Editing a minibinder against a cupin barrel protein

The target is a bacterial Cupin 2 conserved barrel domain-containing protein.

Target sequence: MENGEKRFRQICLKDKTAYIRAEGGNVGYWQNSHYHKSIREVYIVQKGMILLAQYIEGNTKINRVEKGKIFNVEPNVPHNVYMYPNTVLHTVKYGEVEEYDWQEFKELDNILKNKTMEELKKYIQ

Starting binder: MKFKFEDFSDDSDIDFEFNLDEAKELYEIAKLLVKYAKKYKDEELLIAAKAFLKFAKRQLKKAKKR

The predicted pose of the binder on its target:
Amino acid sequence: MENGEKRFRQICLKDKTAYIRAEGGNVGYWQNSHYHKSIREVYIVQKGMILLAQYIEGNTKINRVEKGKIFNVEPNVPHNVYMYPNTVLHTVKYGEVEEYDWQEFKELDNILKNKTMEELKKYIQ
Amino acid sequence: MKFKFEDFSDDSDIDFEFNLDEAKELYEIAKLLVKYAKKYKDEELLIAAKAFLKFAKRQLKKAKKR
Repeated sequence: MENGEKRFRQICLKDKTAYIRAEGGNVGYWQNSHYHKSIREVYIVQKGMILLAQYIEGNTKINRVEKGKIFNVEPNVPHNVYMYPNTVLHTVKYGEVEEYDWQEFKELDNILKNKTMEELKKYIQ
Repeated sequence: MKFKFEDFSDDSDIDFEFNLDEAKELYEIAKLLVKYAKKYKDEELLIAAKAFLKFAKRQLKKAKKR
């Protein structure tokens, strides 16, 4: 099983929103680090848990987001999501889309994807 | 992930159907998001949350008809 994540996406042009439902598989994994130049994001966990990593002022900060929490990510903040097994995550993206809005940020990937969960615990708030 | 309009379906499961339990949960999440947007006075999020709520209501109606 190739991470086992399943995604449902819906975009509404009129309301300048996009919705993604991600259902994680049997193993935990990091998605891909990026930031948006103008789009804002909110994460809502329905089942399971995520780690939300943000790269702020040169530092990696990680928050656990569990059922009942909502976490907002501002433009120009590099971030990534660790999907725990069997997690259902809802993401709403909103705002004006501009050219080259989505930007890859490999530096955060290098920090996160080369560490064990035990090593990552030191960054958890 | 790149933002695309409705033709973004190449990367998504367009035929995904929310069963009744899933649709009820989606509706509750959408209501929570509306409350969150109002609490933080985030007008842009409020517009998106209301759109999401409308979407959730449609999924709930579909699930109840089955």

All structures here, and all verdicts on whether binding rises, falls or holds, are computed rather than measured.

What happens if the binder takes Glu6 to Tyr, Glu25 to Arg and Phe52 to Leu?

Prediction: The variant comes out far behind the parent sequence, meaning the best design so far, and cannot be placed reliably on the target. Glu25 originally hydrogen bonds to target Gln46, and Phe52 rests against target Tyr19 and Val92. Reversing the charge or removing the ring could disturb these contacts.

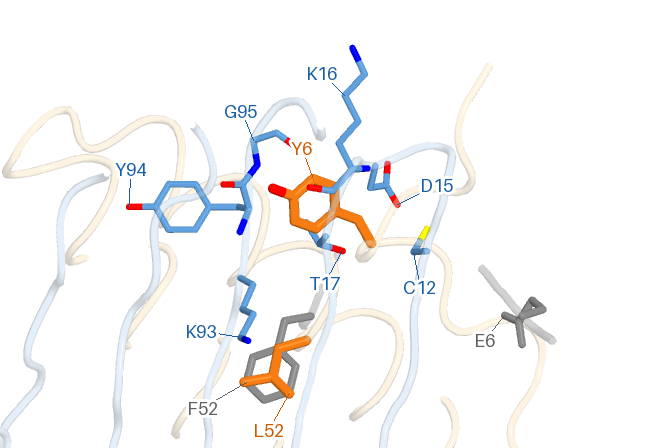
Glu6 to Tyr and Phe52 to Leu overlaid on the earlier pose, with old side chains gray, new ones orange and target residues, including Thr17 and Tyr94, blue. Throughout, dashed lines are the polar contacts of just the one model drawn; only those that persist from model to model count as bonds in the text.

What about Met1 to Ile, Tyr36 to Asn and Asp42 to Glu?

Prediction: Affinity is expected to fall sharply, and no dependable pose emerges. Asn may be too small and polar to cover target Ile70 as Tyr36 does, while the longer Glu might misalign Asp42's bonds to target Arg40 and Tyr94.

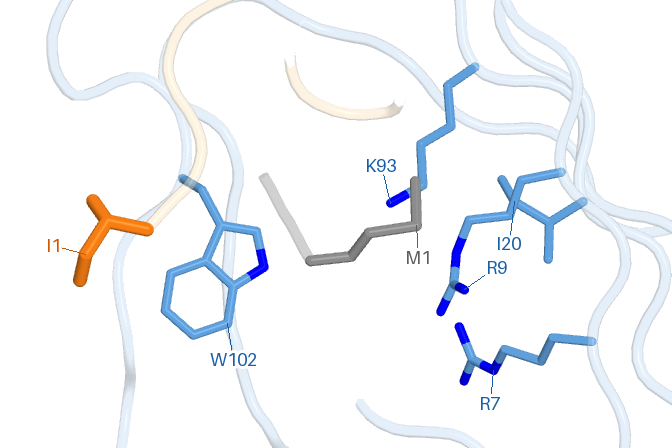
Met1 to Ile overlaid on the earlier pose, with target Arg9 and Trp102.

How do Phe5 to Val, Phe16 to Gln and Phe18 to Glu fare?

Prediction: This variant is inferior by the score. Glu18 forms a salt bridge with target Arg21, but the binder shifts and loses Phe16's contact with target Phe8 and Phe55's with target Gln10. The new charge pair may not repay the lost packing.

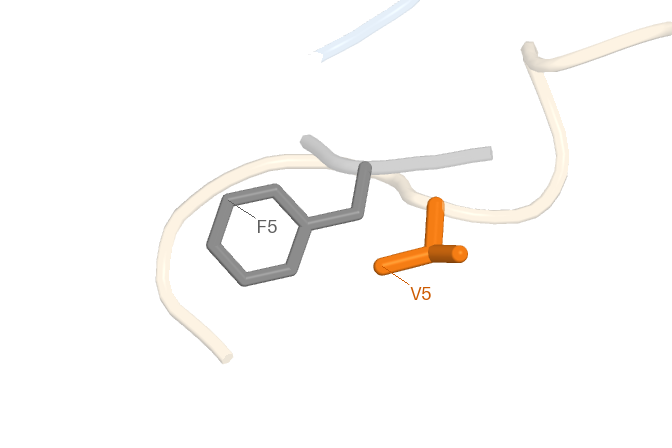
Phe5 to Val, with the old binder overlaid on the new pose.

What follows from Glu44 to Tyr, Ala48 to Leu and Phe55 to Tyr?

Prediction: Binding is predicted to diminish greatly. In the parent sequence, Glu44 and Ala48 lie against target Tyr94, and Phe55 against target Phe8, Gln10 and Tyr19. All three edits enlarge this face of the second helix, but without a trustworthy pose the cause stays open.

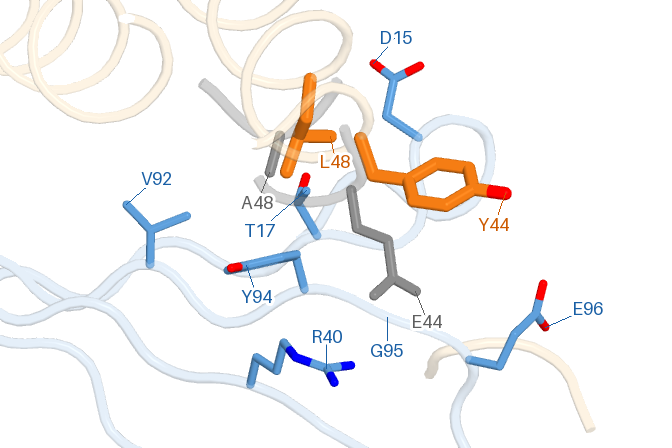
Ala48 to Leu and Glu44 to Tyr near target Thr17 and Tyr94.

And Leu26 to Phe, Leu33 to Met and Tyr36 to Leu, in the first helix?

Prediction: The result is far inferior by the score, with its placement uncertain. Leu33 normally nestles against target Val42, Ile44 and Val92, and Tyr36 against target Ile70. The replacements are all hydrophobic, which suggests that shape matters too.

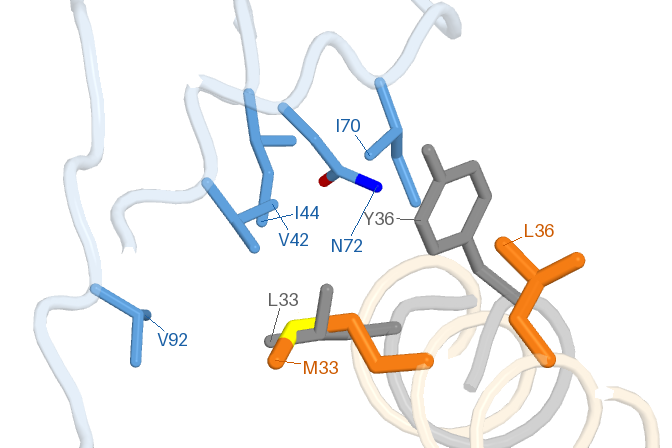
Leu33 to Met and Tyr36 to Leu near target Val42, Ile44 and Ile70.

What do Leu26 to Asp, Leu32 to Met and Phe55 to Met do?

Prediction: They are expected to enhance affinity, and all three enter the parent sequence. Position 26 trades packing against target Tyr19 for a salt bridge with target Arg21 and contact with target His90. Met32 reaches target Gly68 as well as Ile70, and Met55 keeps the old ring's partners. The charge pair plausibly helps, though no edit is isolated.

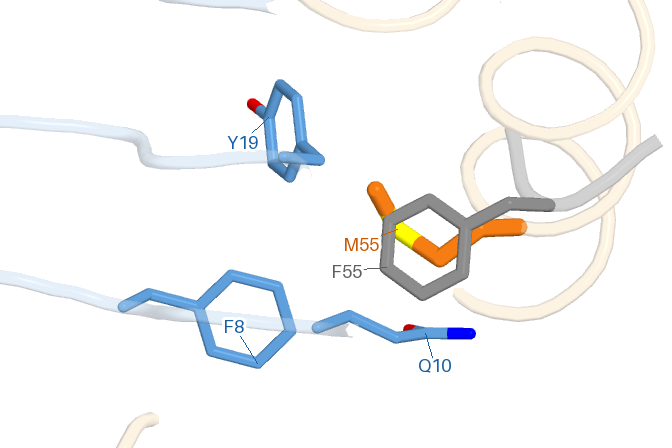
Phe55 to Met with target Phe8, Gln10 and Tyr19.

Where do Phe8 to Tyr, Ser12 to Val and Phe16 to Gly leave the binder?

Prediction: It comes out behind. Binder Phe8 lies against target Arg9, Ile11, Ala18 and Ile20. In a shifted pose, Tyr8 instead meets target Lys93 and Trp102 and makes a backbone hydrogen bond with target Arg9. Its hydroxyl may suit the original, largely nonpolar patch poorly.

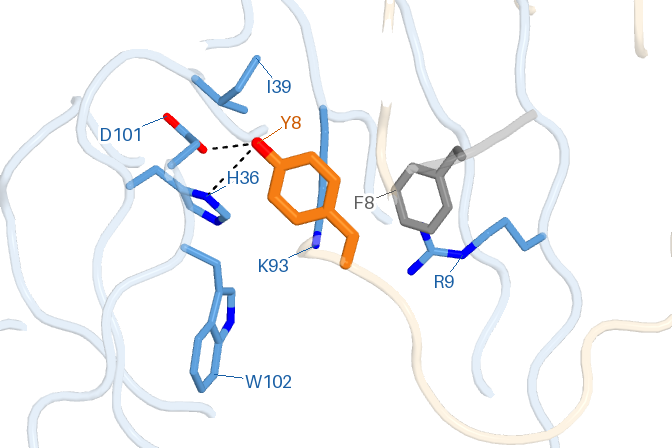
Binder Phe8 to Tyr with target Arg9, Lys93 and Trp102.

What comes of Asp26 to Glu, Leu33 to Val and Tyr36 to Phe?

Prediction: These conservative edits are expected to reduce affinity markedly. Glu26 still pairs with target Arg21 and Phe36 still covers target Ile70, but Val33 loses target Val42 and Ile70, and the binder moves. Valine may be too short for this hydrophobic surface.

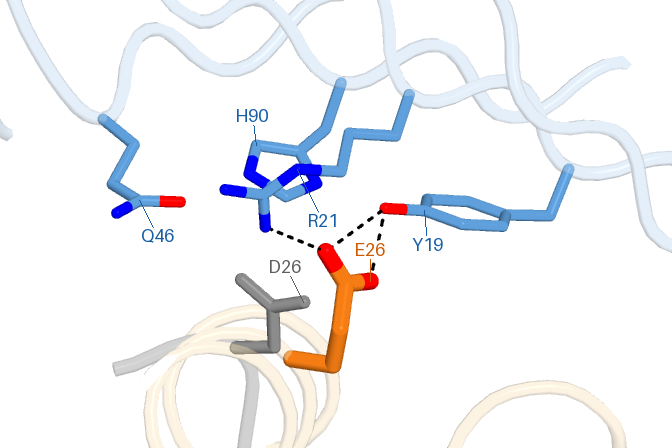
Asp26 to Glu with target Tyr19, Arg21 and His90.

How does the binder respond to Glu6 to Asp, Phe8 to Tyr and Ala48 to Phe?

Prediction: It falls far behind the parent sequence. Asp6 gains a salt bridge with target Arg9, and Phe48 trades target Tyr94 for Tyr19 and Val92. However, the pose changes and position 8 again gives up its hydrophobic patch, perhaps outweighing the gains.

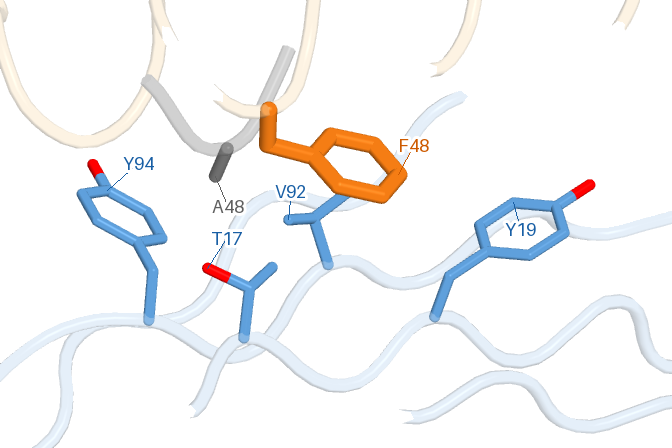
Ala48 to Phe with target Thr17, Tyr19, Val92 and Tyr94.

What about Asp11 to Gln, Asp13 to Tyr and Phe16 to Asn?

Prediction: Modelled binding diminishes. The edited sites explain little, since positions 11 and 13 scarcely engage the target and Asn16 still meets target Phe8. Elsewhere, binder Leu33 loses target Ile70, while other contacts form.

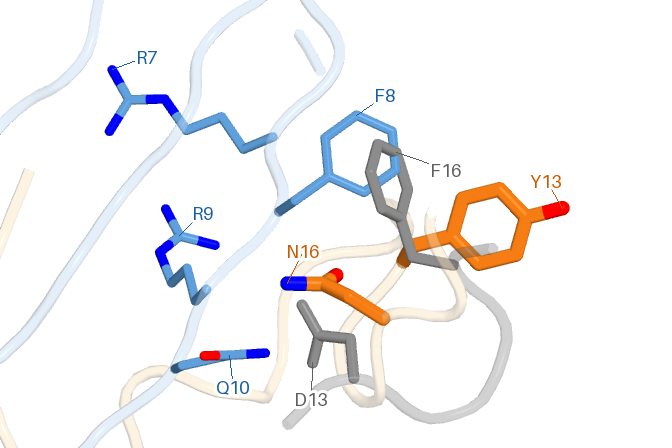
Phe16 to Asn and Asp13 to Tyr beside target Arg7 through Gln10.

What is the effect of Phe3 to Met, Phe16 to Leu and Met55 to Ala?

Prediction: By the score, the variant is greatly inferior. Position 3 moves from target Ile39 to Val97, and Leu16 keeps target Phe8. Ala55 loses target Phe8 and Tyr19 and only grazes Gln10, so that shortened side chain is a reasonable suspect.

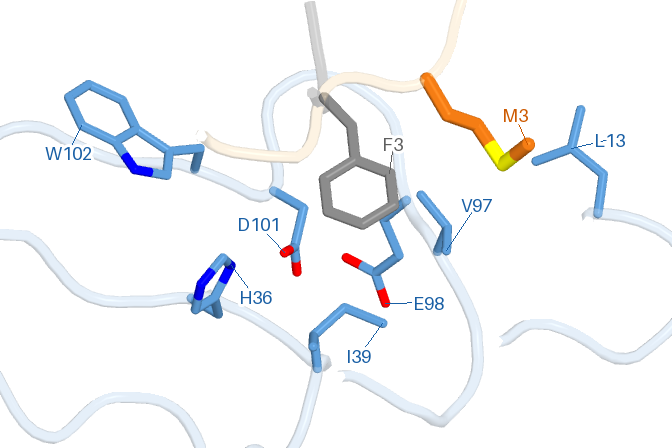
Phe3 to Met with target Ile39 and Val97.

How do Ser12 to Val, Phe18 to Leu and Lys54 to Arg compare?

Prediction: They are predicted to boost binding and are carried forward. Arg54 forms a salt bridge with target Asp15, where lysine has no lasting partner. This may offset Leu18's looser contact with target Phe8 and Arg21. Val12 only brushes target Ile11.

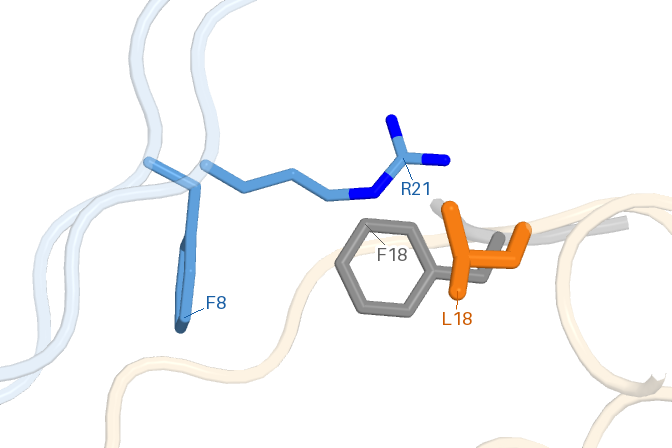
Phe18 to Leu with target Phe8 and Arg21.

What happens with Met32 to Phe, Glu44 to Arg and Ala48 to His?

Prediction: Expected affinity is about unchanged, so the parent sequence stays. Phe32 keeps target Ile70, Arg44 pairs with target Glu96, and His48 hydrogen bonds to target Thr17. The pose shifts and binder Leu33 loses target Ile70 and Val92, possibly cancelling the gains.

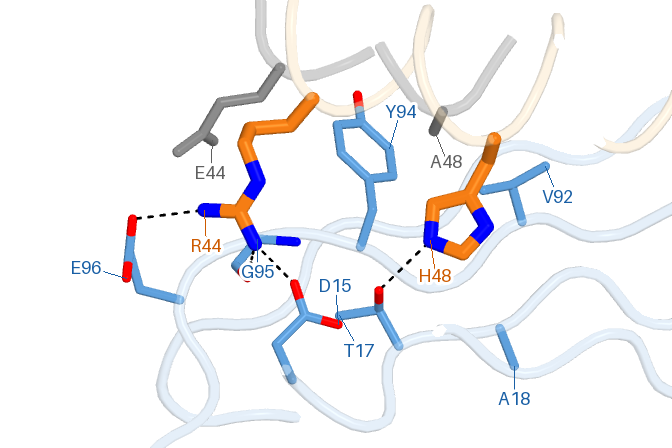
Ala48 to His and Glu44 to Arg with target Thr17, Tyr94 and Glu96.

And if the binder takes Phe8 to His, Phe16 to Asp and Ile47 to Ala?

Prediction: The edits are expected to reduce affinity. His8 leaves target Ile11, Ala18, Ile20 and Lys93, Asp16 only skims target Phe8, and Ala47 no longer reaches target Asp15. Lost hydrophobic surface is a plausible cause.

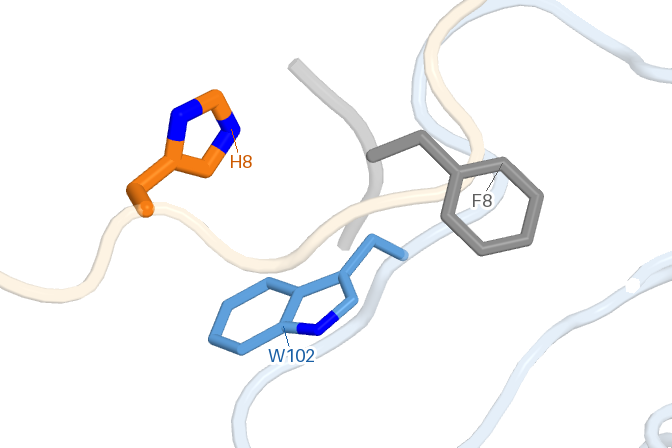
Binder Phe8 to His with target Trp102.

What do Phe3 to Tyr, Ile14 to Ser and Glu44 to Gly bring?

Prediction: The variant finishes roughly level and is not kept. Tyr3 sheds most of the old contact with target Ile11, Leu13, Lys16 and Val97, and Gly44 hardly meets target Tyr94. Those contacts may be dispensable, or offset by binder Arg58's new hydrogen bond to target Gln10.

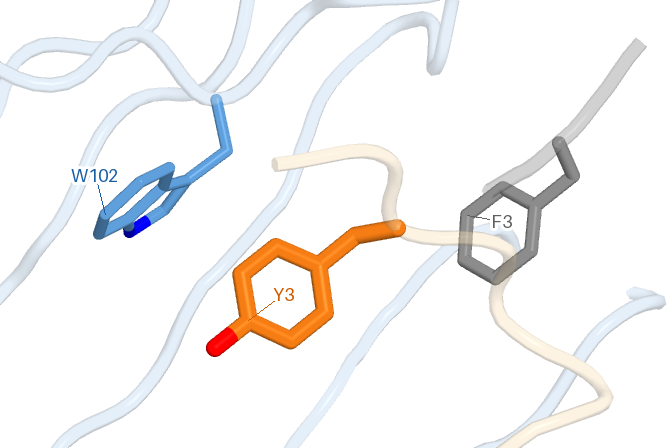
Phe3 to Tyr with target Trp102.

Where do Ile14 to Val, Phe16 to Gly and Ala51 to Ser lead?

Prediction: This variant comes out ahead and becomes the parent sequence. Val14 settles against target Phe8 and Gln10, Ser51's hydroxyl hydrogen bonds to target Asp15, and Gly16 gives up the old ring's packing. In the shifted pose, binder Asp13 and Asp15 pair backbone to backbone with target Ile11 and Arg9, like neighbouring strands in a sheet. That pairing may explain the gain, though Gly16 also appears in a losing variant, so context seems to matter.

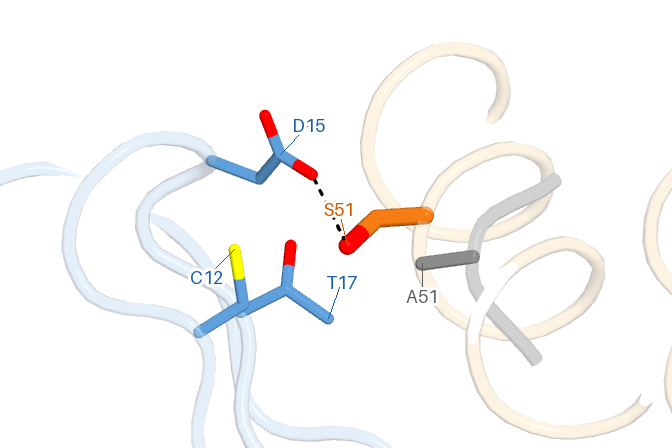
Ala51 to Ser with target Cys12, Asp15 and Thr17.

That last variant is the best overall, far ahead of the start in the prediction and with a confidently modelled interface.

Final binder: MKFKFEDFSDDVDVDGELNLDEAKEDYEIAKMLVKYAKKYKDEELLIAAKSFLRMAKRQLKKAKKR

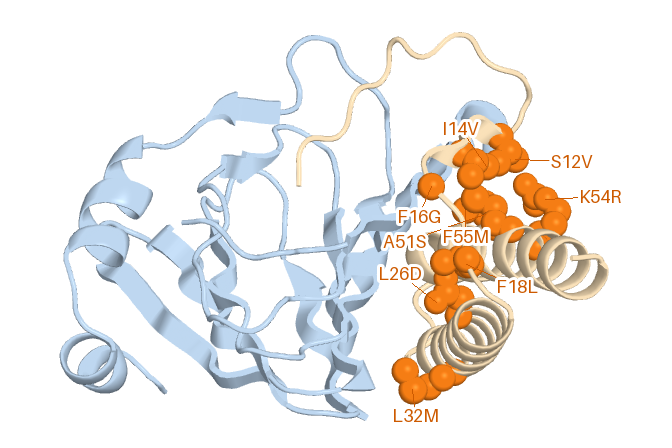
The final complex, with the target pale blue, the binder pale orange and side chains that differ from the start as orange spheres.

The predictions favor a hydrophobic core, with binder Ile29, Met32, Leu33, Tyr36, Leu45 and Phe52 covering target Tyr19, Val42, Ile44, Ile70, Val92 and Tyr94. Around it they favor matched polar groups: acids at binder positions 25 and 26 for target Arg21, and Ser51 and Arg54 for target Asp15. A binder strand paired along target Arg9 to Ile11, and a sizeable Met or Phe at binder position 55, complete the pattern.

They disfavor making binder Phe8 more polar, although it has no clear target contact in the final pose. Every variant replacing binder Leu33 or Tyr36 also loses, as do those with Leu or Phe at position 48, where His is tolerated. Because the edits always come in groups, these preferences are inferences, and a new salt bridge does not by itself guarantee better predicted binding.